# A nanobody against FabG

The target is FabG from Actinomycetes, a 3-oxoacyl-[acyl-carrier-protein] reductase. The nanobody's site on it covers a helix, the loop that follows and neighbouring surface.

Target sequence: MSLPLLETPLQTRPLQGRTALVTGGATGIGAEIGRALAAAGATVAVNHLGQDPDAHALLAAFERAGSPGIAVNADLTDPDSVQTVAGLVRAEIGPVDILVNNAGSYPRVAWQDTDETAWNYSLDVNLTAHFRTCHVLTPGMIERRWGRIVNIGSVNARVGRTNLVAYSTAKAGLLGLTRSLARELGPYGICVNTVMPGAIQVEAENTLPAQHRARPEDQIKRQCVPRRGRPEDVAALVAFLVGPSASFITGQSVHVDGGWLLH

Starting nanobody: QVQLVESGGGLVQAGGSLRLSCAASGSTSRINTMGWYRQAPGKQREVVATSLRDGETFYADSVKGRFTISRDNDKNTVDLQMNNLKPEDTADYYCRAGELRGIRVVAAYWGQGTQVTVSS

The predicted pose of the binder on its target:
């Protein structure tokens, strides 16, 4: 017998009336975050770069969830594009209350081939772009005295990974961004957190050459939970962190990695 | 109910110009946003430019510097001046109006569209 709940669960969705922006939101972890937020009642804008068919399919899912959204194709390494995304989202659905910084790119580049162009690009797309979205969007959150920011990190920020030096550096930088923004923005009712995914199985993984694909049995041996992580595992935590029940959780980094890294 | 009627489409050579116009009629008092979207064959509808009632404007990256949106709140019209047109601008162009409740857009209205073809 389960313990009884205090009352019948509410029929309202906990994010109803909120506007969310999910960067890099057309596929993988970002798309599942968008689905979870839309299912919870948020009006979701997804940013993507050149993934129109995937974005279309996702918007149909938002509509079926009763929370029609929009998609905006823009390169967030361009500062003017970040202003444009913010303006278009505000104009089309409303000012952003919930920001999920998920956009990223992690081409594998050997250390001796990691020149300044590769280094700067990785920092730009995986770190600076998230600074830009925060910088553009937080003034409105401050004015409304409510906001939620979730930066999607990576366990690679803690363990490192060969051929991902610039990526791991950028993802580690997100921890500093999160902590400092939490202190700056907390007085205004804005929470800022990092979610640190472990080895999450995404559809794009199936397009990698075999030598770059994760071997499930090797990864599972490193974890407490004996299965590959799924985008839904990450999305569930994000949906909680951006909700009304998470108002005392800020400045934190939370691993969604099946117990790969204990700390 | 809000009705939107577009005009001004047509065929133009690359490098040329067109001006699209959209007039809103009906219950327009709560319309805050008016703008232009486009849909090329086989592609998804994408935003081109949006204007708020207070005069603030936003443009897709692909059209910045070439297109100019302007709005007349008294006439309930929004125009799109399209300069330096390229073949990739070929699409059906749709007017959109957004209705506010508070600070949120709660309804959108669409025109039937006007065809723009840019030949090389």
């Amino acid at each position: 017998m389960s313990l009884p709940l205090l009352e019948t669960p509410l029929q309202t969705r906990p994010l109803q009336g909120r506007t969310a922006l999910v960067t890099g939101g057309a596929t993988g972890i970002g798309a599942e975050i968008g689905r979870a937020l839309a299912a919870a009642g948020a009006t979701v804008a997804v940013n993507h770069l050149g993934q129109d068919p995937d974005a279309h399919a996702l918007l149909a899912a938002f509509e079926r969830a009763g929370s029609p959204g929009i998609a905006v194709n823009a390169d967030l390494t361009d500062p003017d594009s970040v202003q444009t995304v913010a303006g278009l989202v505000r104009a089309e659905i409303g000012p952003v209350d919930i920001l999920v910084n998920n956009a990223g790119s992690y081409p594998r580049v050997a250390w001796q081939d990691t020149d300044e162009t590769a280094w700067n690009y990785s920092l730009d797309v995986n770190l600076t772009a998230h600074f830009r979205t925060c910088h553009v969007l937080t003034p409105g959150m401050i004015e409304r005295r409510w906001g939620r920011i979730v930066n999607i990190g990576s366990v690679n920020a803690r363990v490192g990974r060969t051929n991902l030096v610039a990526y791991s550096t950028a993802k580690a930088g997100l921890l500093g961004l999160t902590r400092s923004l939490a202190r700056e923005l907390g007085p205004y009712g804005i929470c800022v957190n990092t979610v640190m995914p472990g080895a999450i199985q995404v559809e794009a993984e199936n397009t990698l050459p075999a030598q770059h694909r994760a071997r499930p049995e090797d990864q599972i041996k490193r974890q407490c939970v004996p299965r590959r992580g799924r985008p839904e595992d990450v999305a569930a935590l994000v949906a909680f962190l951006v909700g009304p029940s998470a108002s005392f959780i800020t400045g934190q980094s939370v691993h969604v990695d099946g117990g790969w890294l204990l700390h | 109910q809000v009705q939107l009627v577009e005009s001004g489409g047509g065929l133009v050579q690359a490098g040329g110009s067109l001006r699209l116009s959209c007039a809103a009629s009906g219950s327009t008092s709560r319309i805050n946003t008016m703008g232009w979207y486009r849909q090329a064959p086989g592609k998804q509808r994408e935003v081109v430019a949006t204007s708020l009632r207070d005069g603030e404007t936003f443009y897709a990256d692909s059209v910045k510097g070439r297109f100019t949106i302007s709005r007349d709140n008294d006439k309930n019209t929004v125009d799109l001046q399209m300069n330096n047109l390229k073949p990739e601008d070929t699409a059906d162009y749709y007017c959109r109006a957004g209705e506010l409740r508070g600070i949120r857009v709660v309804a959108a209205y669409w025109g039937q569209g006007t065809q723009v073809t840019v030949s090389s």

Residues are numbered sequentially along each chain. All structures and binding outcomes here are computed predictions, untested by experiment.

## CDR3 and CDR2 at the target's loop and helix

Q: What does R104F, in the binder's CDR3, do to the starting design?

A: The modelled interaction gets much weaker. Binder Arg104 forms a salt bridge with target Asp97, hydrogen-bonds to target Thr19 and the Pro95 backbone, and rests against that proline. Phenylalanine can supply none of the polar bonds, which may explain why the candidate has no reliable pose.

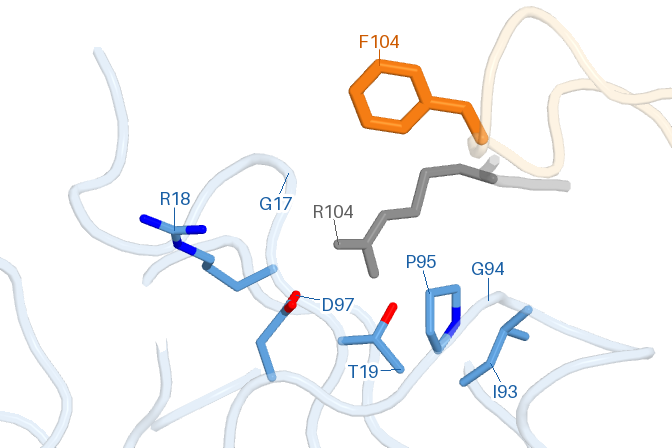
R104F near target Thr19, Pro95 and Asp97, with the old side chain gray, the new one orange and target residues blue. Throughout, dashed lines are the polar contacts of just the one model drawn; a bond that most other predictions lack is treated as absent in the text.

Q: How does F58W in CDR2 fare with I103L in CDR3?

A: This candidate is predicted to bind far worse than the start. Binder Phe58 lies against target Gly87, Leu88 and Ala91, while binder Ile103 touches target Pro95. Both replacements are hydrophobic, yet the pose becomes uncertain, suggesting that shape matters at one or both positions.

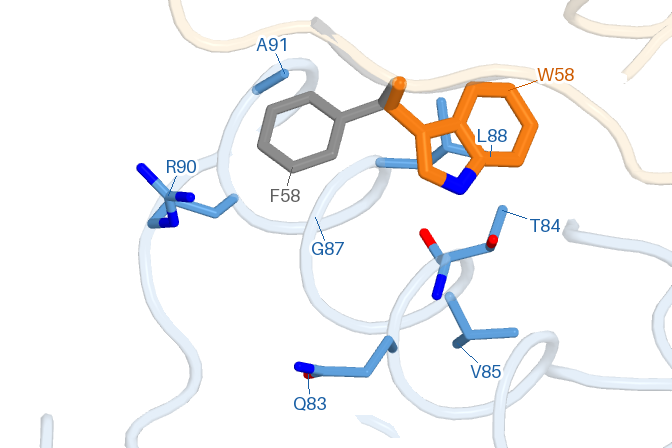
F58W beside target Gly87, Leu88 and Ala91.

Q: What follows from E56D and F58E, both in CDR2?

A: Predicted binding is much worse, with no dependable pose. Aspartate keeps the charge of binder Glu56 but may be too short for its salt bridge with target Arg90. Glutamate at binder position 58 would put a charge against a nonpolar patch. Either could be responsible.

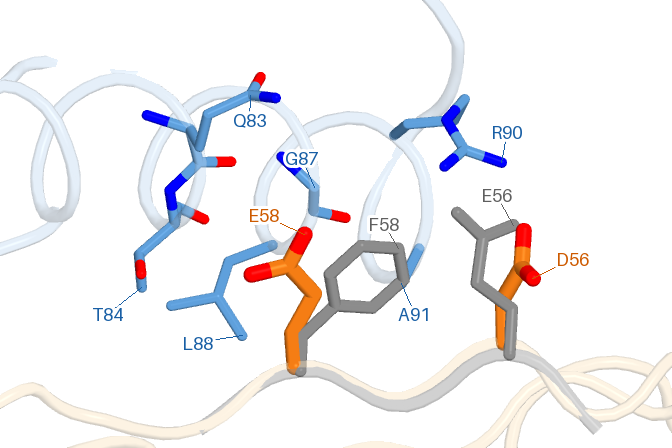
E56D and F58E with target Leu88, Arg90 and Ala91.

Q: What if T50Y in CDR2 accompanies R104S?

A: The modelled interaction weakens sharply. Binder Thr50 touches target Ala91 and hydrogen-bonds to target Glu92, where tyrosine may be too bulky. Serine lacks the reach and charge of binder Arg104. No trustworthy pose emerges to show either effect.

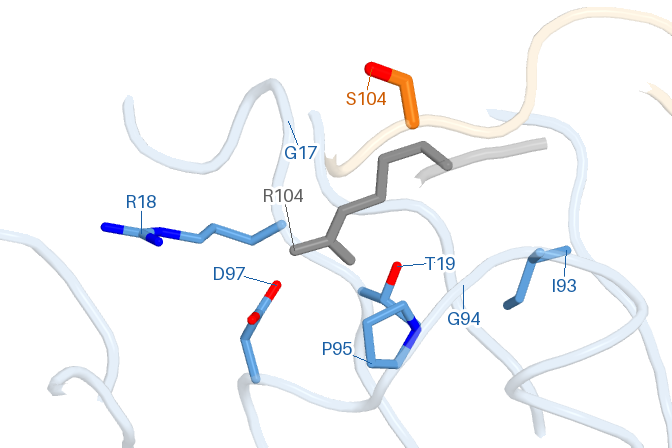
R104S near target Thr19, Pro95 and Asp97.

Q: How does F58N perform with R96S in CDR3?

A: The pair is predicted to bind far worse, so the start remains the best design so far. It removes both the ring covering the target helix and binder Arg96, which holds target Glu92 through a salt bridge and a hydrogen bond to its backbone. Either loss could explain the unsettled pose.

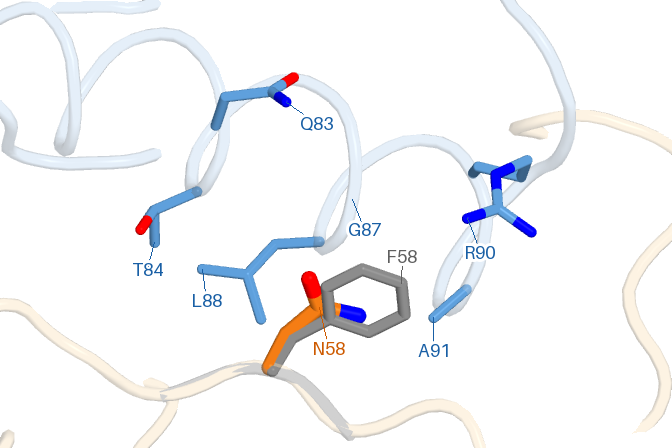
F58N beside target Gly87, Leu88 and Ala91.

## Around target Ala91 and Glu92

Q: What happens with T28I and T33S in CDR1?

A: The modelled interaction gets much stronger, and both changes are carried forward. Binder position 28 has no lasting target contact before or after, and Ser33 only grazes target Ala91, against which threonine was packed. Elsewhere, binder Lys43 gains a salt bridge with target Asp52, while binder Lys64 loses a hydrogen bond to the target's Asp80 backbone. These contacts do not clearly explain the gain, and neither change can be credited alone.

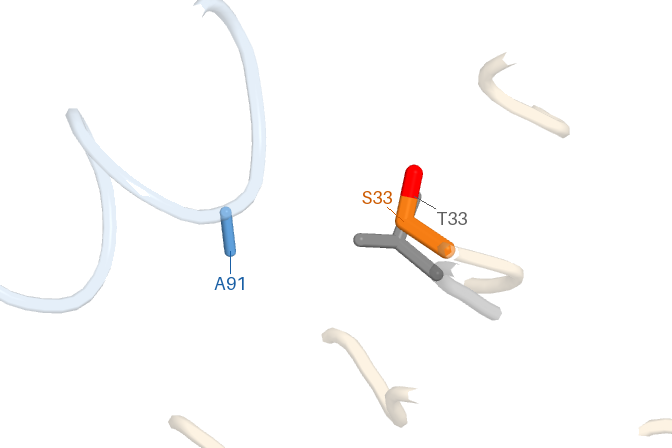
T33S next to target Ala91.

Q: What is the effect of adding V105K in CDR3?

A: The candidate is predicted to bind much worse than the best design so far. Binder Val105 nestles against target Glu92 and Ile93, sharing a backbone hydrogen bond with the latter. Despite the acid nearby, long, charged lysine probably fits poorly, and no reliable pose is found.

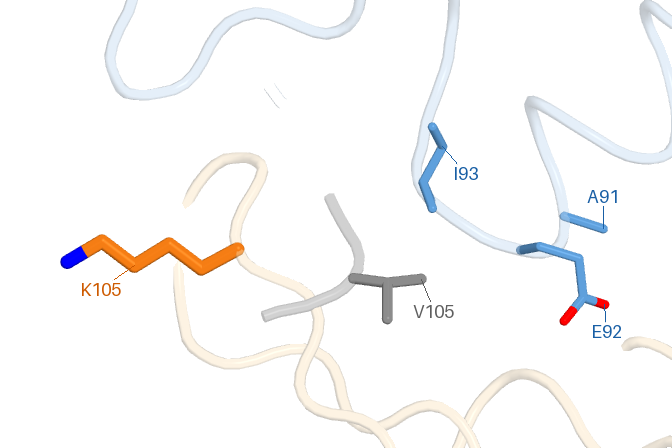
V105K with target Ala91, Glu92 and Ile93.

Q: How does T50F fare alone?

A: The modelled interaction becomes far weaker and its geometry uncertain. Binder Thr50 now both touches and hydrogen-bonds to target Glu92. Phenylalanine removes the hydroxyl and adds bulk, either of which could be costly.

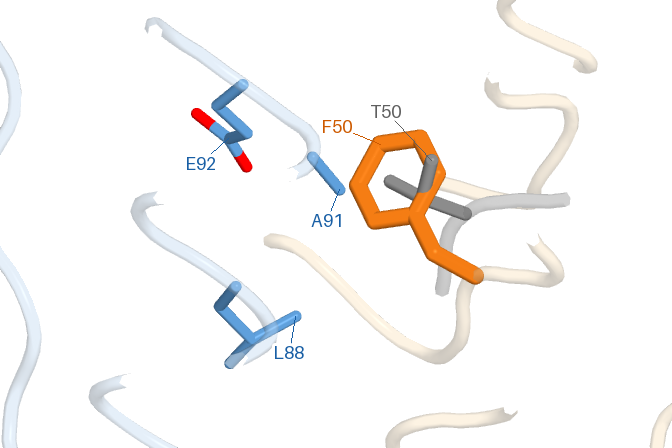
T50F beside target Leu88, Ala91 and Glu92.

## The CDR3 arginines and the helix face

Q: What comes of combining S33Y and R104H?

A: Predicted binding is far worse, without a credible pose. Tyrosine may crowd target Ala91. Histidine, shorter than arginine and mostly neutral, is unlikely to preserve the bonds to target Thr19, Pro95 and Asp97. Their contributions cannot be separated.

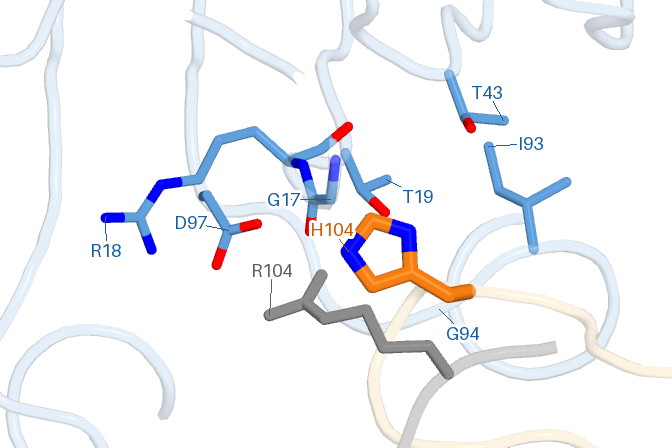
R104H near target Thr19 and Asp97.

Q: What about F58I with R96L?

A: The modelled interaction is greatly weakened, and the binder's placement is uncertain. Isoleucine lacks the flat ring that covers target Gly87, Leu88 and Ala91, while leucine cannot form a salt bridge with target Glu92. Hydrophobic character alone seems insufficient for this pair.

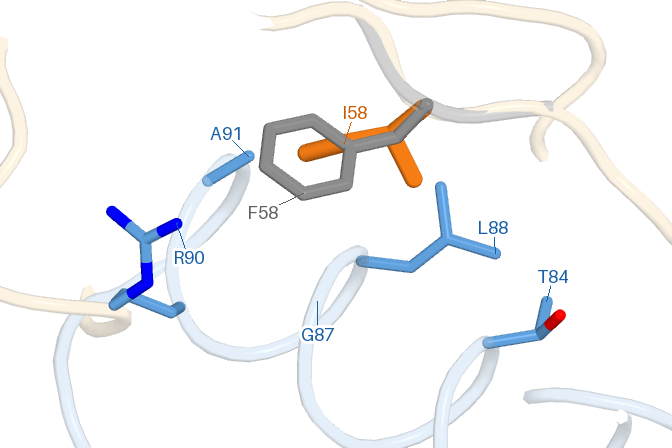
F58I beside target Gly87, Leu88 and Ala91.

Q: What does R96Y do by itself?

A: It is predicted to bind much worse, with no dependable pose. Tyrosine can donate a hydrogen bond but cannot replace the charge pairing between binder Arg96 and target Glu92. The serine and leucine candidates are also consistent with a need for that charge.

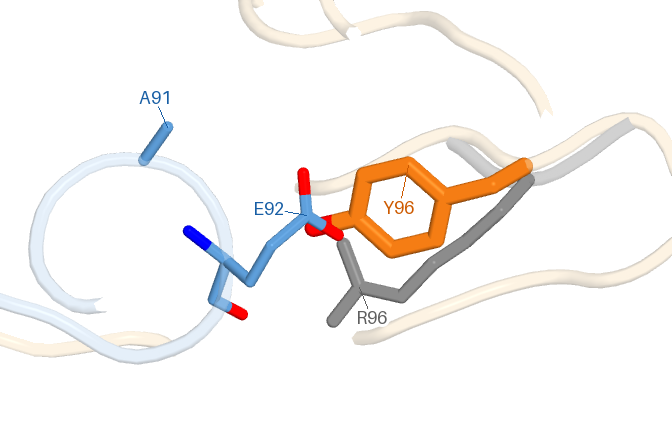
R96Y with target Ala91 and Glu92.

Q: How do F58Y and R104F behave together?

A: The modelled interaction gets far weaker, leaving no convincing pose. R104F, which removes the salt bridge to target Asp97, is damaging alone in the starting design. This candidate therefore says little about the hydroxyl added at binder position 58.

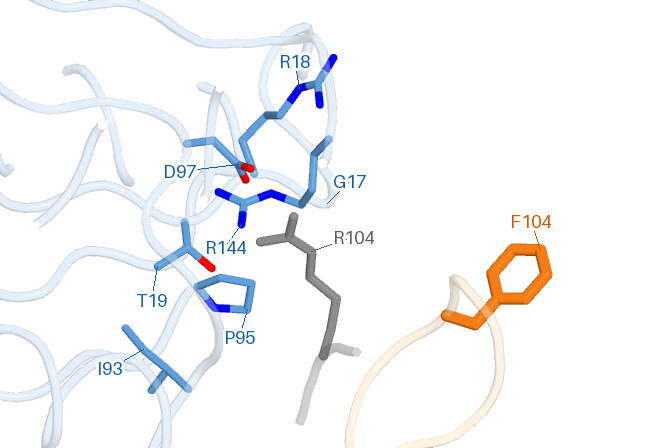
R104F near target Pro95, Asp97 and Arg144.

## The interface edges and central helix

Q: What results from Y59K in CDR2 plus I103E?

A: The candidate is predicted to bind better and becomes the best design so far. Binder Tyr59 brushes target Thr84 and Leu88, whereas lysine brushes only Thr84. Binder Glu103 keeps isoleucine's contact with target Pro95 but loses its packing against target Arg144. Its negative charge may offset the repulsion between that arginine and binder Arg104, although no new salt bridge appears.

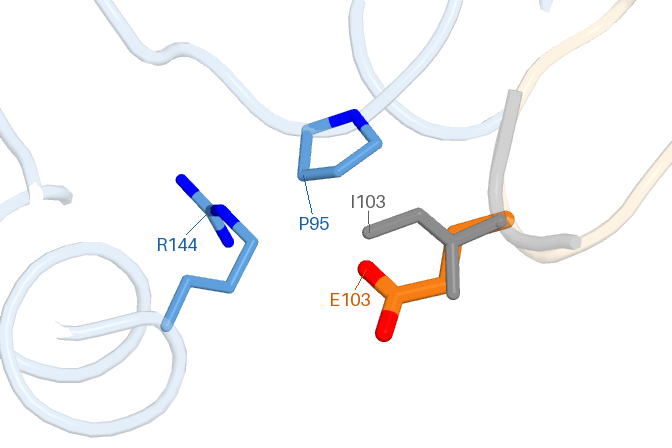
I103E beside target Pro95 and Arg144.

Q: What happens when S33T and R104Y are added?

A: Predicted binding is much worse, and the pose is unreliable. Binder Ser33 now hydrogen-bonds to the backbone of target Ala91, which threonine's extra methyl might disturb. Tyrosine, like every replacement tried for binder Arg104, gives up the charge facing target Asp97, a plausible cause that this pair does not isolate.

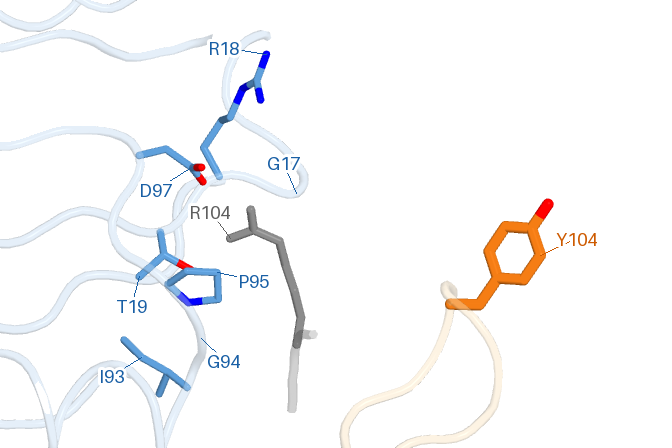
R104Y near target Thr19, Pro95 and Asp97.

Q: How does the design respond to T50W?

A: The modelled interaction weakens greatly. Tryptophan leans on target Gly87 and Ala91 instead of bonding to Glu92, and the binder shifts. Binder Leu52 and Phe58 lose contact with target Ala91, and binder Arg96 moves its hydrogen bond from the target's Glu92 backbone to that of Ala91. As with phenylalanine and tyrosine, the ring seems too large.

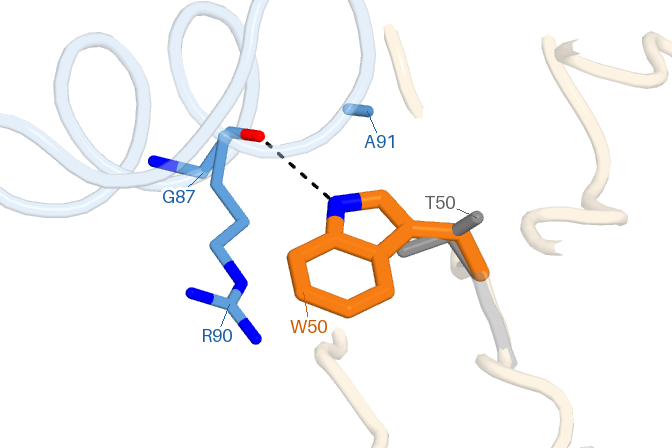
T50W with target Gly87, Arg90 and Ala91.

Q: What does K59Y, restoring the original residue, do?

A: The modelled interaction gets stronger, and the change is kept. Binder Tyr59 regains its light touch on target Leu88, and binder Lys64 packs against target Thr84, perhaps seating this edge more snugly. Only I103E now separates this candidate from the T28I and T33S design, so the gain over that design belongs to Glu103.

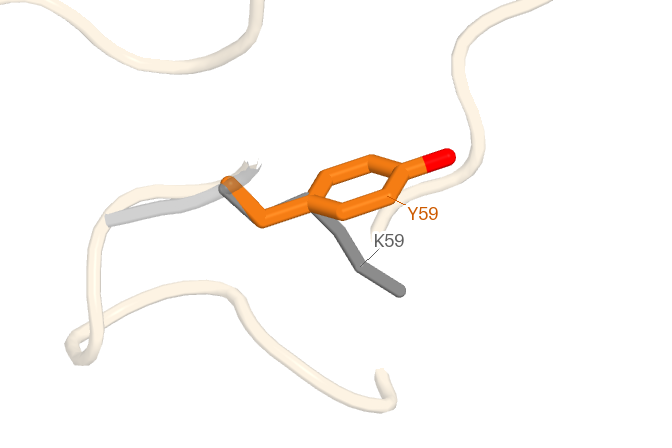
K59Y, with no target residue close enough to be drawn.

## The whole interface

The best design overall carries T28I, T33S and I103E. It has a confidently modelled interface and is predicted to bind far better than the start.

Final nanobody: QVQLVESGGGLVQAGGSLRLSCAASGSISRINSMGWYRQAPGKQREVVATSLRDGETFYADSVKGRFTISRDNDKNTVDLQMNNLKPEDTADYYCRAGELRGERVVAAYWGQGTQVTVSS

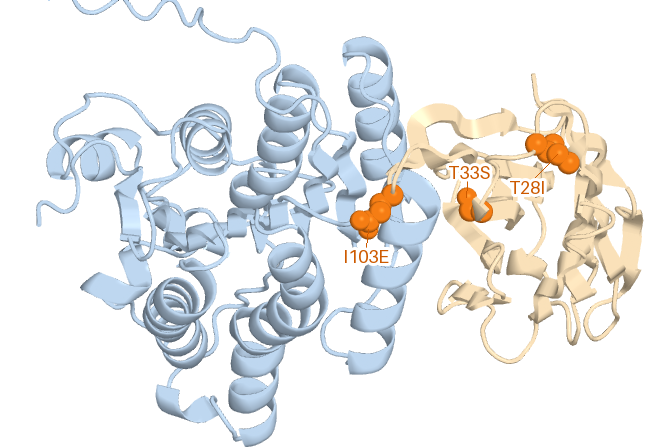
The final complex, with the target pale blue, the binder pale orange and side chains that differ from the start as orange spheres.

The predictions favor a binder that surrounds target Glu92 with positive Arg96, hydroxyl groups from small Thr50 and framework Tyr37, and compact, nonpolar Val105. They also favor binder Arg104, whose length and charge suit target Thr19, Pro95 and Asp97. Binder Phe58 on the helix's nonpolar patch and acidic Glu56 opposite target Arg90 look worth keeping, though neither is changed in isolation.

Around this core, the predictions prefer glutamate at binder position 103, tyrosine over lysine at 59, and Ile28 together with Ser33. They argue against aromatic rings at 50, lysine at 105, and neutral replacements for the arginines at 96 and 104.